Researcher: The starting design is a 64-residue minibinder against a bacterial STAS/SEC14 domain-containing protein.

Target: MITHKLSFGEITLLQEDIAEVIVNDRVEFNLEMVAEYHEFLINKMKCLFSLLINKLNSYTYTFEAQQHLATLTDINAMAVVSYSNITELTTKSLIQVPREINWKIKIFNEREVALQWLQDQQQLRLME

Starting binder: GIEEVKKKAEEYGPEAAQSFEETLENYKKTGILNVQGFDRAFSDDEKAEKLLKEIIKEIKKLNQ

Predicted structure:
Amino acid sequence: MITHKLSFGEITLLQEDIAEVIVNDRVEFNLEMVAEYHEFLINKMKCLFSLLINKLNSYTYTFEAQQHLATLTDINAMAVVSYSNITELTTKSLIQVPREINWKIKIFNEREVALQWLQDQQQLRLME
Amino acid sequence: GIEEVKKKAEEYGPEAAQSFEETLENYKKTGILNVQGFDRAFSDDEKAEKLLKEIIKEIKKLNQ
């Protein structure tokens, strides 16, 4: 497993088509960070890939970043790991923001369950 | 209503009051609901969870 440090946090390549994303505490995720994030994924991941969004820390998004985050068509599925009811509610609100693309996204309370779900999603995609 | 949840956010604490104002102002300007500031402003307790649900519900009504 290879961990890469970016301006906003870390991305760990769990496998060629699954990455774990951990954003640093108290970051305000902005459009420059969205660009850095998307460029990294496009250059490093085998498409289509899935993302494990591990919300270990508390962070926010600018309103512009919220609209543009994770709008890559190269993304298959996203699993969000939430460790609090507040984070679950804020994540559900984020998911409901209207976008040009439909996210295949699910919220989990346990990392291992989330990762297994992503592995199942990648396996299903390979069968299609 | 919206004024009732605003008062509850103010009673909860200053960071919650600030997050409420920012969320409301940006929703009015853009139509985008961004409640991420409440991750920091609220503790993970039942009172905070109930209040956040009320805030989301009441702000969304403004789109009527």
């Amino acid at each position: 497993m290879i961990t890469h440090k970016l301006s906003f946090g870390e991305i760990t390549l769990l496998q060629e088509d699954i990455a774990e994303v951990i954003v640093n505490d108290r970051v305000e995720f902005n459009l420059e960070m969205v660009a850095e994030y998307h460029e990294f994924l496009i250059n490093k991941m085998k498409c289509l890939f899935s993302l494990l969004i591990n919300k270990l820390n508390s962070y926010t998004y600018t309103f512009e970043a919220q609209q543009h985050l994770a709008t890559l068509t190269d993304i298959n599925a996203m699993a969000v790991v939430s460790y609090s009811n507040i984070t679950e509610l804020t994540t559900k609100s984020l998911i409901q923001v209207p976008r040009e693309i439909n996210w295949k996204i699910k919220i989990f309370n346990e990392r291992e369950v989330a990762l297994q779900w992503l592995q199942d999603q990648q396996q299903l995609r390979l069968m299609e | 209503g919206i004024e009732e949840v605003k008062k509850k956010a103010e009673e909860y604490g200053p960071e919650a009051a600030q997050s409420f104002e920012e969320t409301l102002e940006n929703y009015k300007k853009t139509g985008i609901l961004n409640v991420q500031g409440f991750d920091r402003a609220f503790s993970d307790d039942e009172k905070a969870e109930k209040l956040l649900k009320e805030i989301i519900k009441e702000i969304k009504k403004l789109n009527q």

How does it sit?

Modeller: Its loop at I32 to V35 lies against target F63, Q66, T90 and V97. Helix 3 meets target T60, Y61 and R26, while the next loop and helix 4 cover target S84 to L89. All structures and outcomes here are computed predictions, not measurements.

Researcher: For the first round, is N34I a gain or a loss for binding?

Modeller: A predicted loss. Binder N34 hydrogen-bonds to target Q66 and the Y61 backbone. Isoleucine still rests against F63 and Q66, but its side chain cannot make those bonds, which probably explains the drop.

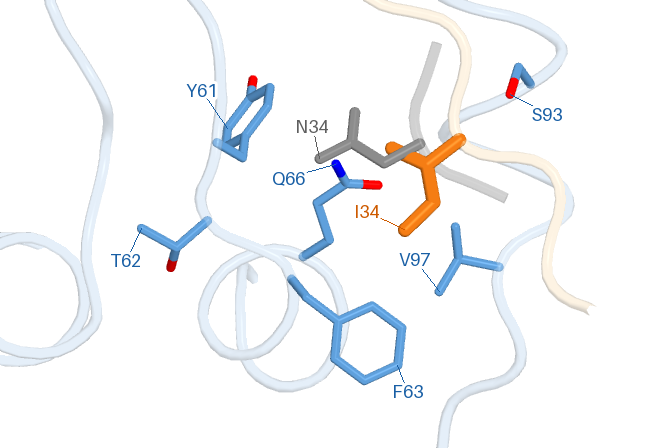
N34I near target Y61, F63 and Q66, with the old side chain gray, the new one orange and target residues blue. Only one of the repeated predictions is pictured each time, with dashes for its possible hydrogen bonds; only those that persist from model to model count as bonds in the text.

Researcher: How is binding affected by L33T?

Modeller: Negatively, in the prediction. This loop residue's backbone hydrogen bond moves from target Q66 to S93. New contacts appear elsewhere, so the cause is unclear.

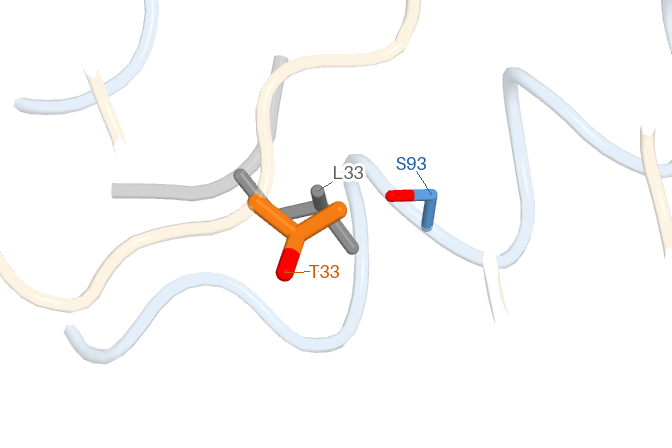
L33T beside target S93.

Researcher: Should I worry about L33F?

Modeller: Yes, binding is predicted to worsen. The same backbone switch occurs, and binder N34 and Q36 lose their bonds to the target backbone. With both a smaller and a larger residue faring worse, leucine may help set the loop's shape.

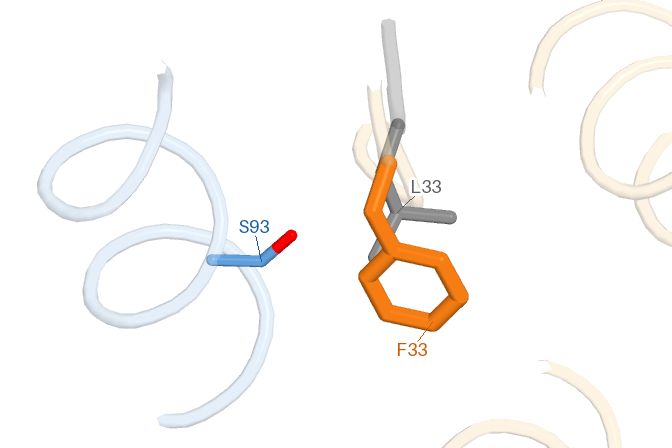
L33F beside target S93.

Researcher: What is your view of Q36K+D44I?

Modeller: Seemingly a large loss, with no reliable pose predicted. In the parent, Q36 in helix 3 lies against target T60 and Y61 and bonds to the T90 backbone, while loop residue D44 bonds to the target N85 backbone. Either replacement could be responsible.

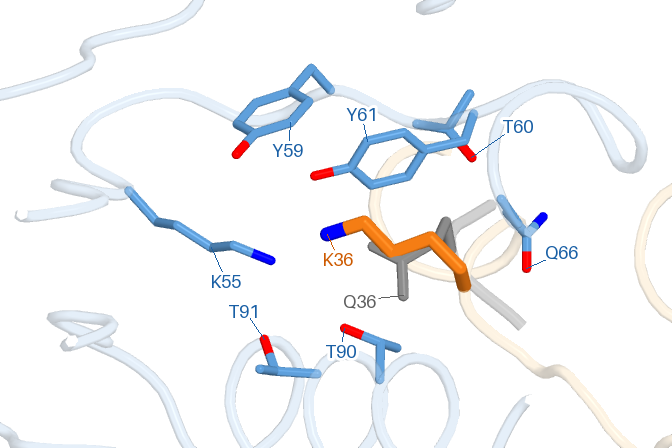
Q36K among target T60, Y61 and T90.

Researcher: If the parent acquires N26D+D44I, which way does binding move?

Modeller: Sharply downward, most likely; the model cannot place the binder confidently. Binder N26, in helix 2, touches target F63, where a charge may be unwelcome. D44I recurs, making it a suspect, but it is not isolated.

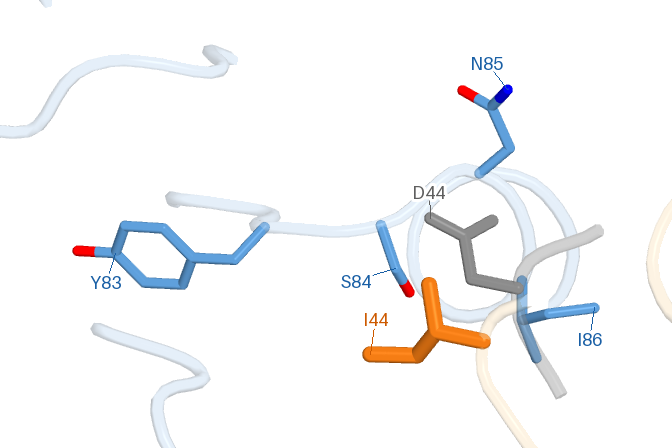
D44I near target S84, N85 and I86.

Researcher: Does A48L tend to improve or spoil binding?

Modeller: It is predicted to spoil it badly, leaving no dependable pose. Binder A48, in helix 4, only grazes target I86. Leucine might crowd that spot or disturb the binder's own fold.

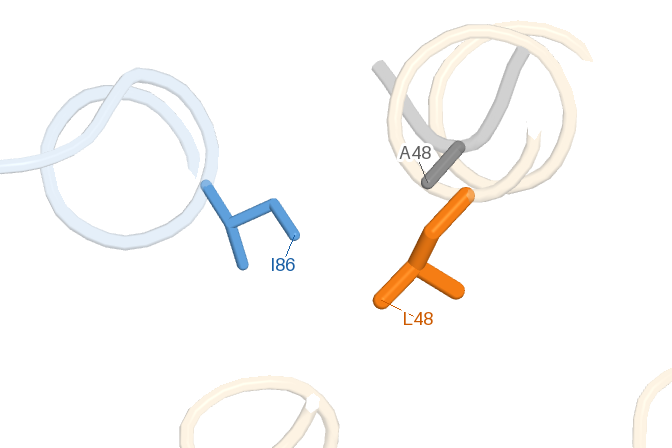
A48L beside target I86.

Researcher: Would N34I+R40Y+D44A be a gain or a loss?

Modeller: A large predicted loss, without a settled pose. Tyrosine would remove the like-charge pairing of binder R40 with target R26, but the other replacements strip hydrogen-bonding groups, and N34I is already unfavorable alone.

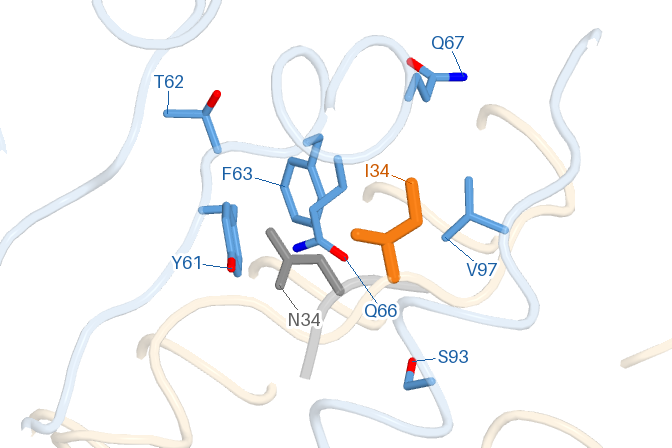
N34I near target Y61, F63 and Q66.

Researcher: What does I32L+N34A do to binding?

Modeller: It lowers it, as modelled. Binder residue 32 shifts from target Q67 and V97 to F63 and P98. Alanine at 34 keeps only the F63 contact, again suggesting that the polar group matters, though the effects cannot be separated.

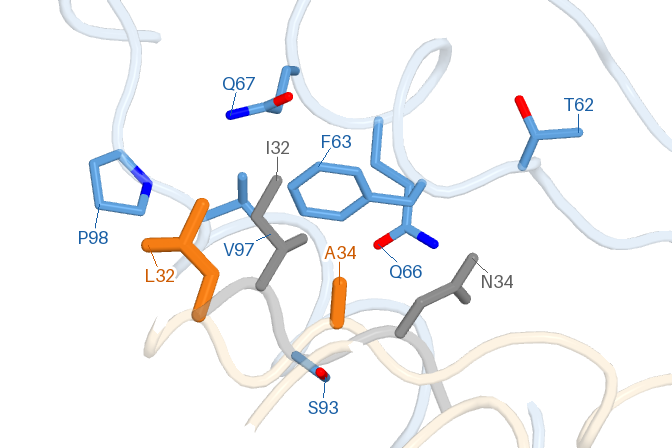
I32L+N34A near target F63, Q66, V97 and P98.

Researcher: Is E22D+A48I cause for concern?

Modeller: Yes, predicted binding is far worse, and no convincing pose emerges. Binder E22, in helix 2, has no lasting target contact. The result fits a shortage of room at 48, although aspartate could also weaken helix 2.

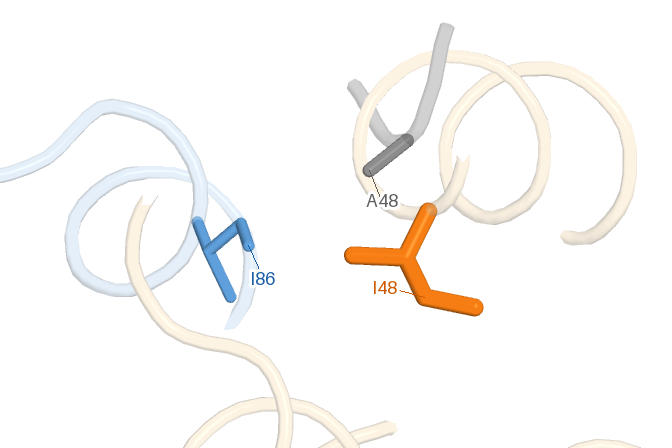
A48I beside target I86.

Researcher: How do you judge D44K?

Modeller: A predicted gain, so it becomes the parent. Lysine stays against target S84 and trades the N85 backbone bond for one to the L56 backbone. Its long, hydrogen-donating side chain plausibly reaches a carbonyl that aspartate cannot use. Elsewhere, binder E15 forms a salt bridge with target R26, and binder N34 gains a bond to target S93 while losing the one to Y61.

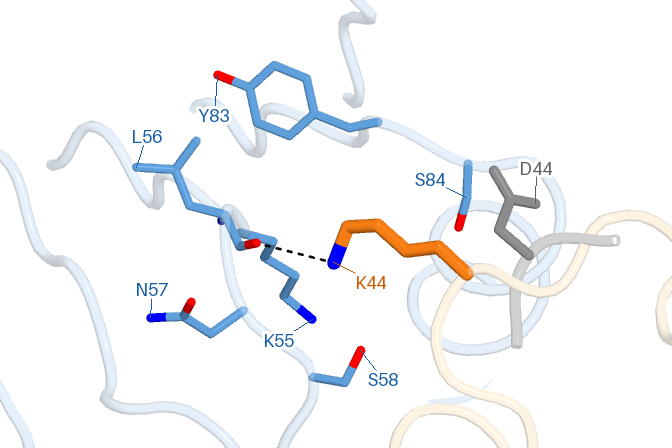
D44K near target L56, S58 and S84, with the old binder laid onto the new pose.

Researcher: Suppose this parent takes N34Y+V35S. Where does binding go?

Modeller: Far downward, in the prediction. Tyrosine lies against target F63, Q66 and V97 but loses asparagine's bonds to Q66 and S93. Serine still touches target T90 but lacks valine's backbone bond to S93. Added bulk apparently cannot make up for those bonds.

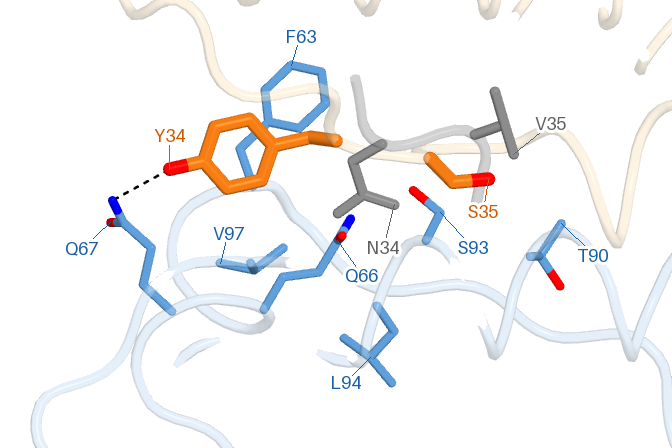
N34Y+V35S near target F63, Q66, T90 and S93.

Researcher: Does L33Q+Q36R+A48V help or harm binding?

Modeller: It is expected to harm it greatly, with no trustworthy pose. Binder L33 and A48 scarcely meet the target, whereas Q36 bonds to the target Y59 backbone and rests on Y61. Arginine may fit poorly there, but the other positions also look sensitive.

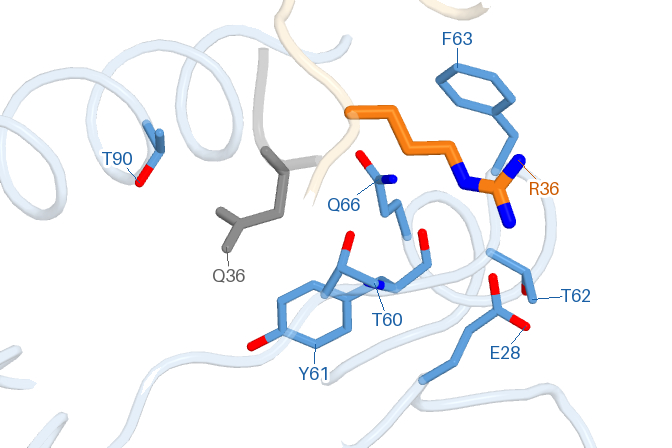
Q36R near target T60, Y61 and Q66, with the variant laid onto the earlier design's pose.

Researcher: Is N34T+G37N a gain or a loss?

Modeller: A predicted gain, and both carry forward. Threonine keeps the bonds to target Q66 and S93 and the contact with V97, while adding packing against F63 and Q66. Its hydroxyl and methyl seem suited to this mixed surface. Binder residue 37, in helix 3, only brushes target T60 before and after, but could still contribute.

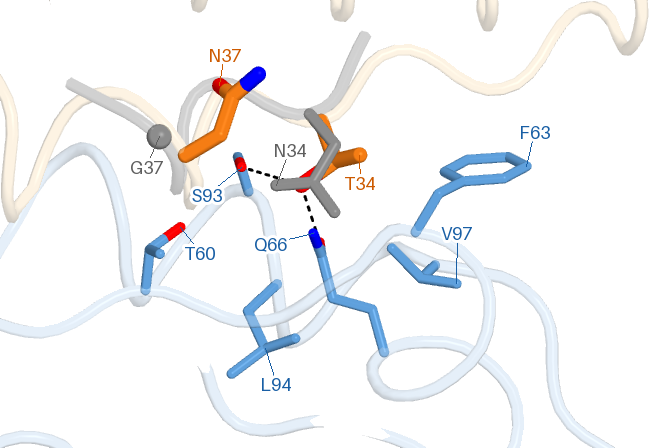
N34T+G37N near target T60, F63, Q66 and S93.

Researcher: How does binding respond to N37S+R40K+K44L?

Modeller: Very negatively, as computed. Binder R40 now lies along target R26, S58, Y59 and T60; lysine loses S58, Y59 and a bond to the R26 backbone. Leucine at 44 touches target S84 and I86 but gives up the bonds to L56 and S58. Both losses may matter, while residue 37 stays peripheral.

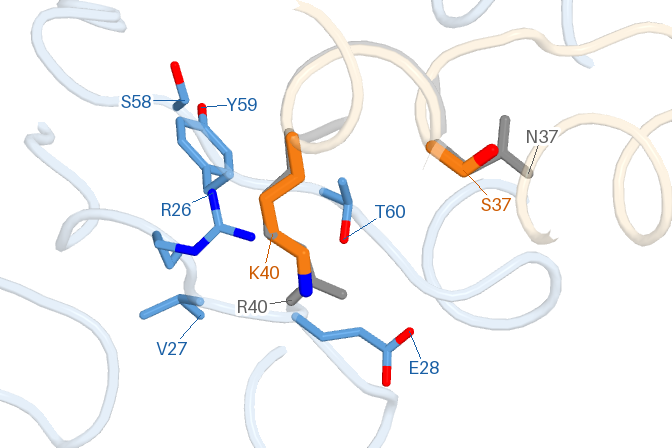
R40K and N37S near target R26, S58, Y59 and T60.

Researcher: Should I worry about N37P+S43P+E49Y?

Modeller: No, binding is predicted to improve, and this becomes the parent. In helix 4, tyrosine exchanges glutamate's bond to target N85 for packing across N85, I86 and L89, a largely hydrophobic patch that should suit a ring. The prolines hardly touch the target, and replacing S43 removes its bond to target S58, but they may stiffen the binder. Binder T34 and K44 also lose their bonds to target S93 and L56. No single replacement can take the credit.

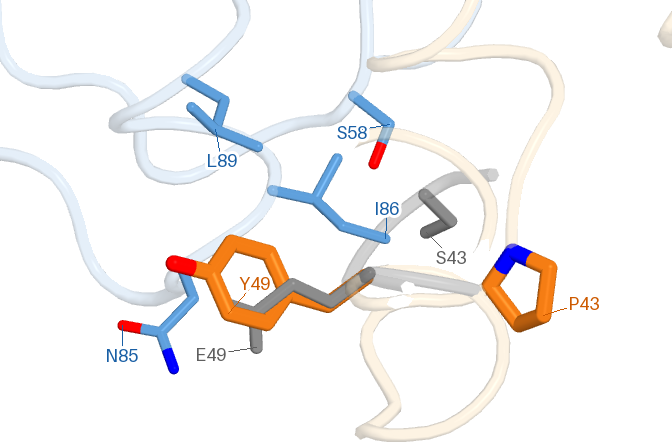
E49Y and S43P near target S58, N85, I86 and L89.

Researcher: What do you make of F42S+P43K+E46Q?

Modeller: Seemingly a large predicted loss. Old and new residues alike only skim target S84 to I86, so their contacts explain little. Further away, binder T34 leaves target F63 and binder D39 loses its bond to target T87. Perhaps F42 and P43 support the loop's shape.

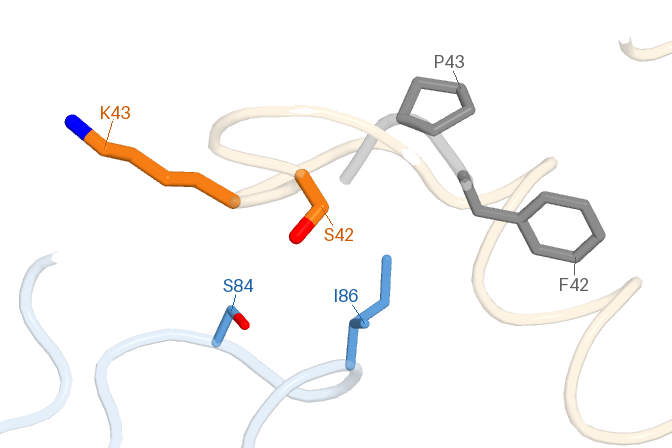
P43K and F42S near target S84 and I86, with the old binder laid onto the new pose.

Researcher: With V35Q+D45Y, which way would binding move?

Modeller: Steeply downward, most likely, with no credible pose predicted. Binder V35 sits against target T90 and bonds through its backbone to S93, so a longer polar residue may not fit. Loop residue D45 has only marginal contact with target I86, but its replacement cannot be cleared.

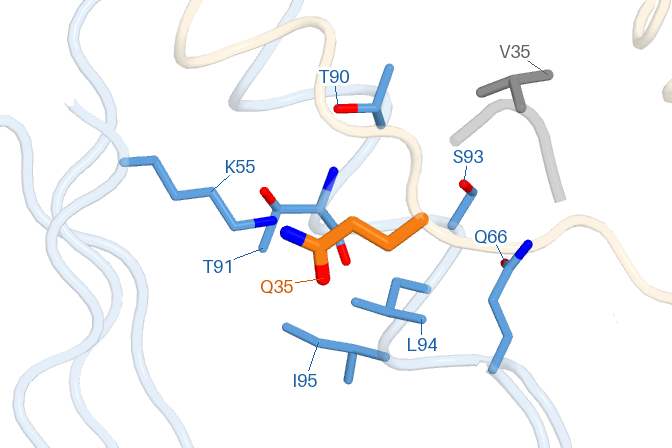
V35Q near target T90, S93 and L94, with the variant laid onto the earlier design's pose.

Researcher: Does I32T improve or spoil binding?

Modeller: Neither, by the prediction, so the parent keeps isoleucine. Threonine has a similar branched shape and touches the same target residues, F63, V97 and P98.

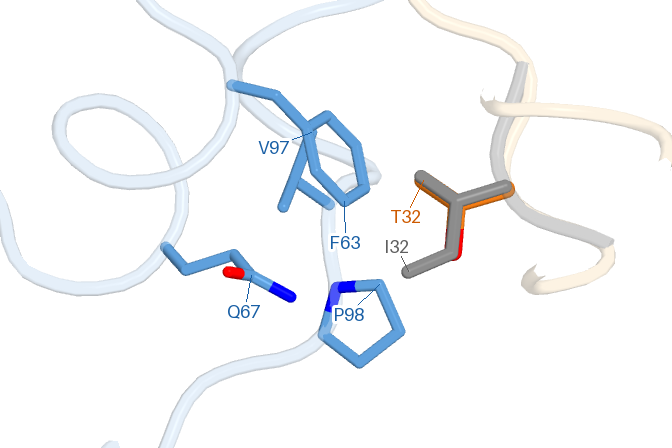
I32T near target F63, V97 and P98.

Researcher: Which design is best overall?

Modeller: The one carrying N34T+G37P+S43P+D44K+E49Y relative to the start. It is predicted to bind far better, with a confidently modelled interface.

Final binder: GIEEVKKKAEEYGPEAAQSFEETLENYKKTGILTVQPFDRAFPKDEKAYKLLKEIIKEIKKLNQ

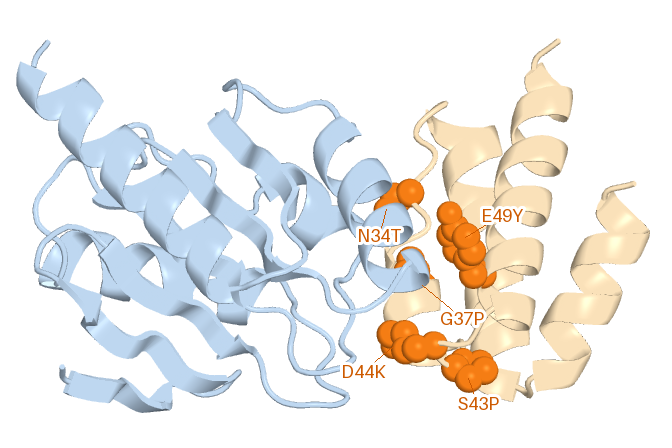
The final complex, with the target pale blue, the binder pale orange and side chains that differ from the start as orange spheres.

Researcher: What does this target want from a binder?

Modeller: The predictions favor a compact hydrogen-bonding residue at binder 34, such as threonine, against target F63 and Q66, with isoleucine or threonine at 32. They favor keeping binder V35 and D39 against target T90, Q36 against Y61, and R40 along target S58 to T60, with binder E15 pairing with target R26. Lysine at binder 44 reaches target S58, while binder Y49, L52 and I56 cover the patch around target L89. The prolines at 37 and 43 belong to the best design, though their own effects are unresolved.

The predictions argue against enlarging binder A48, replacing L33, or putting nonpolar or bulky residues at 34. Positive charges at 36, polar residues at 35 and nonpolar ones at 44 also fare poorly, but appear only alongside other replacements, so those warnings are less certain.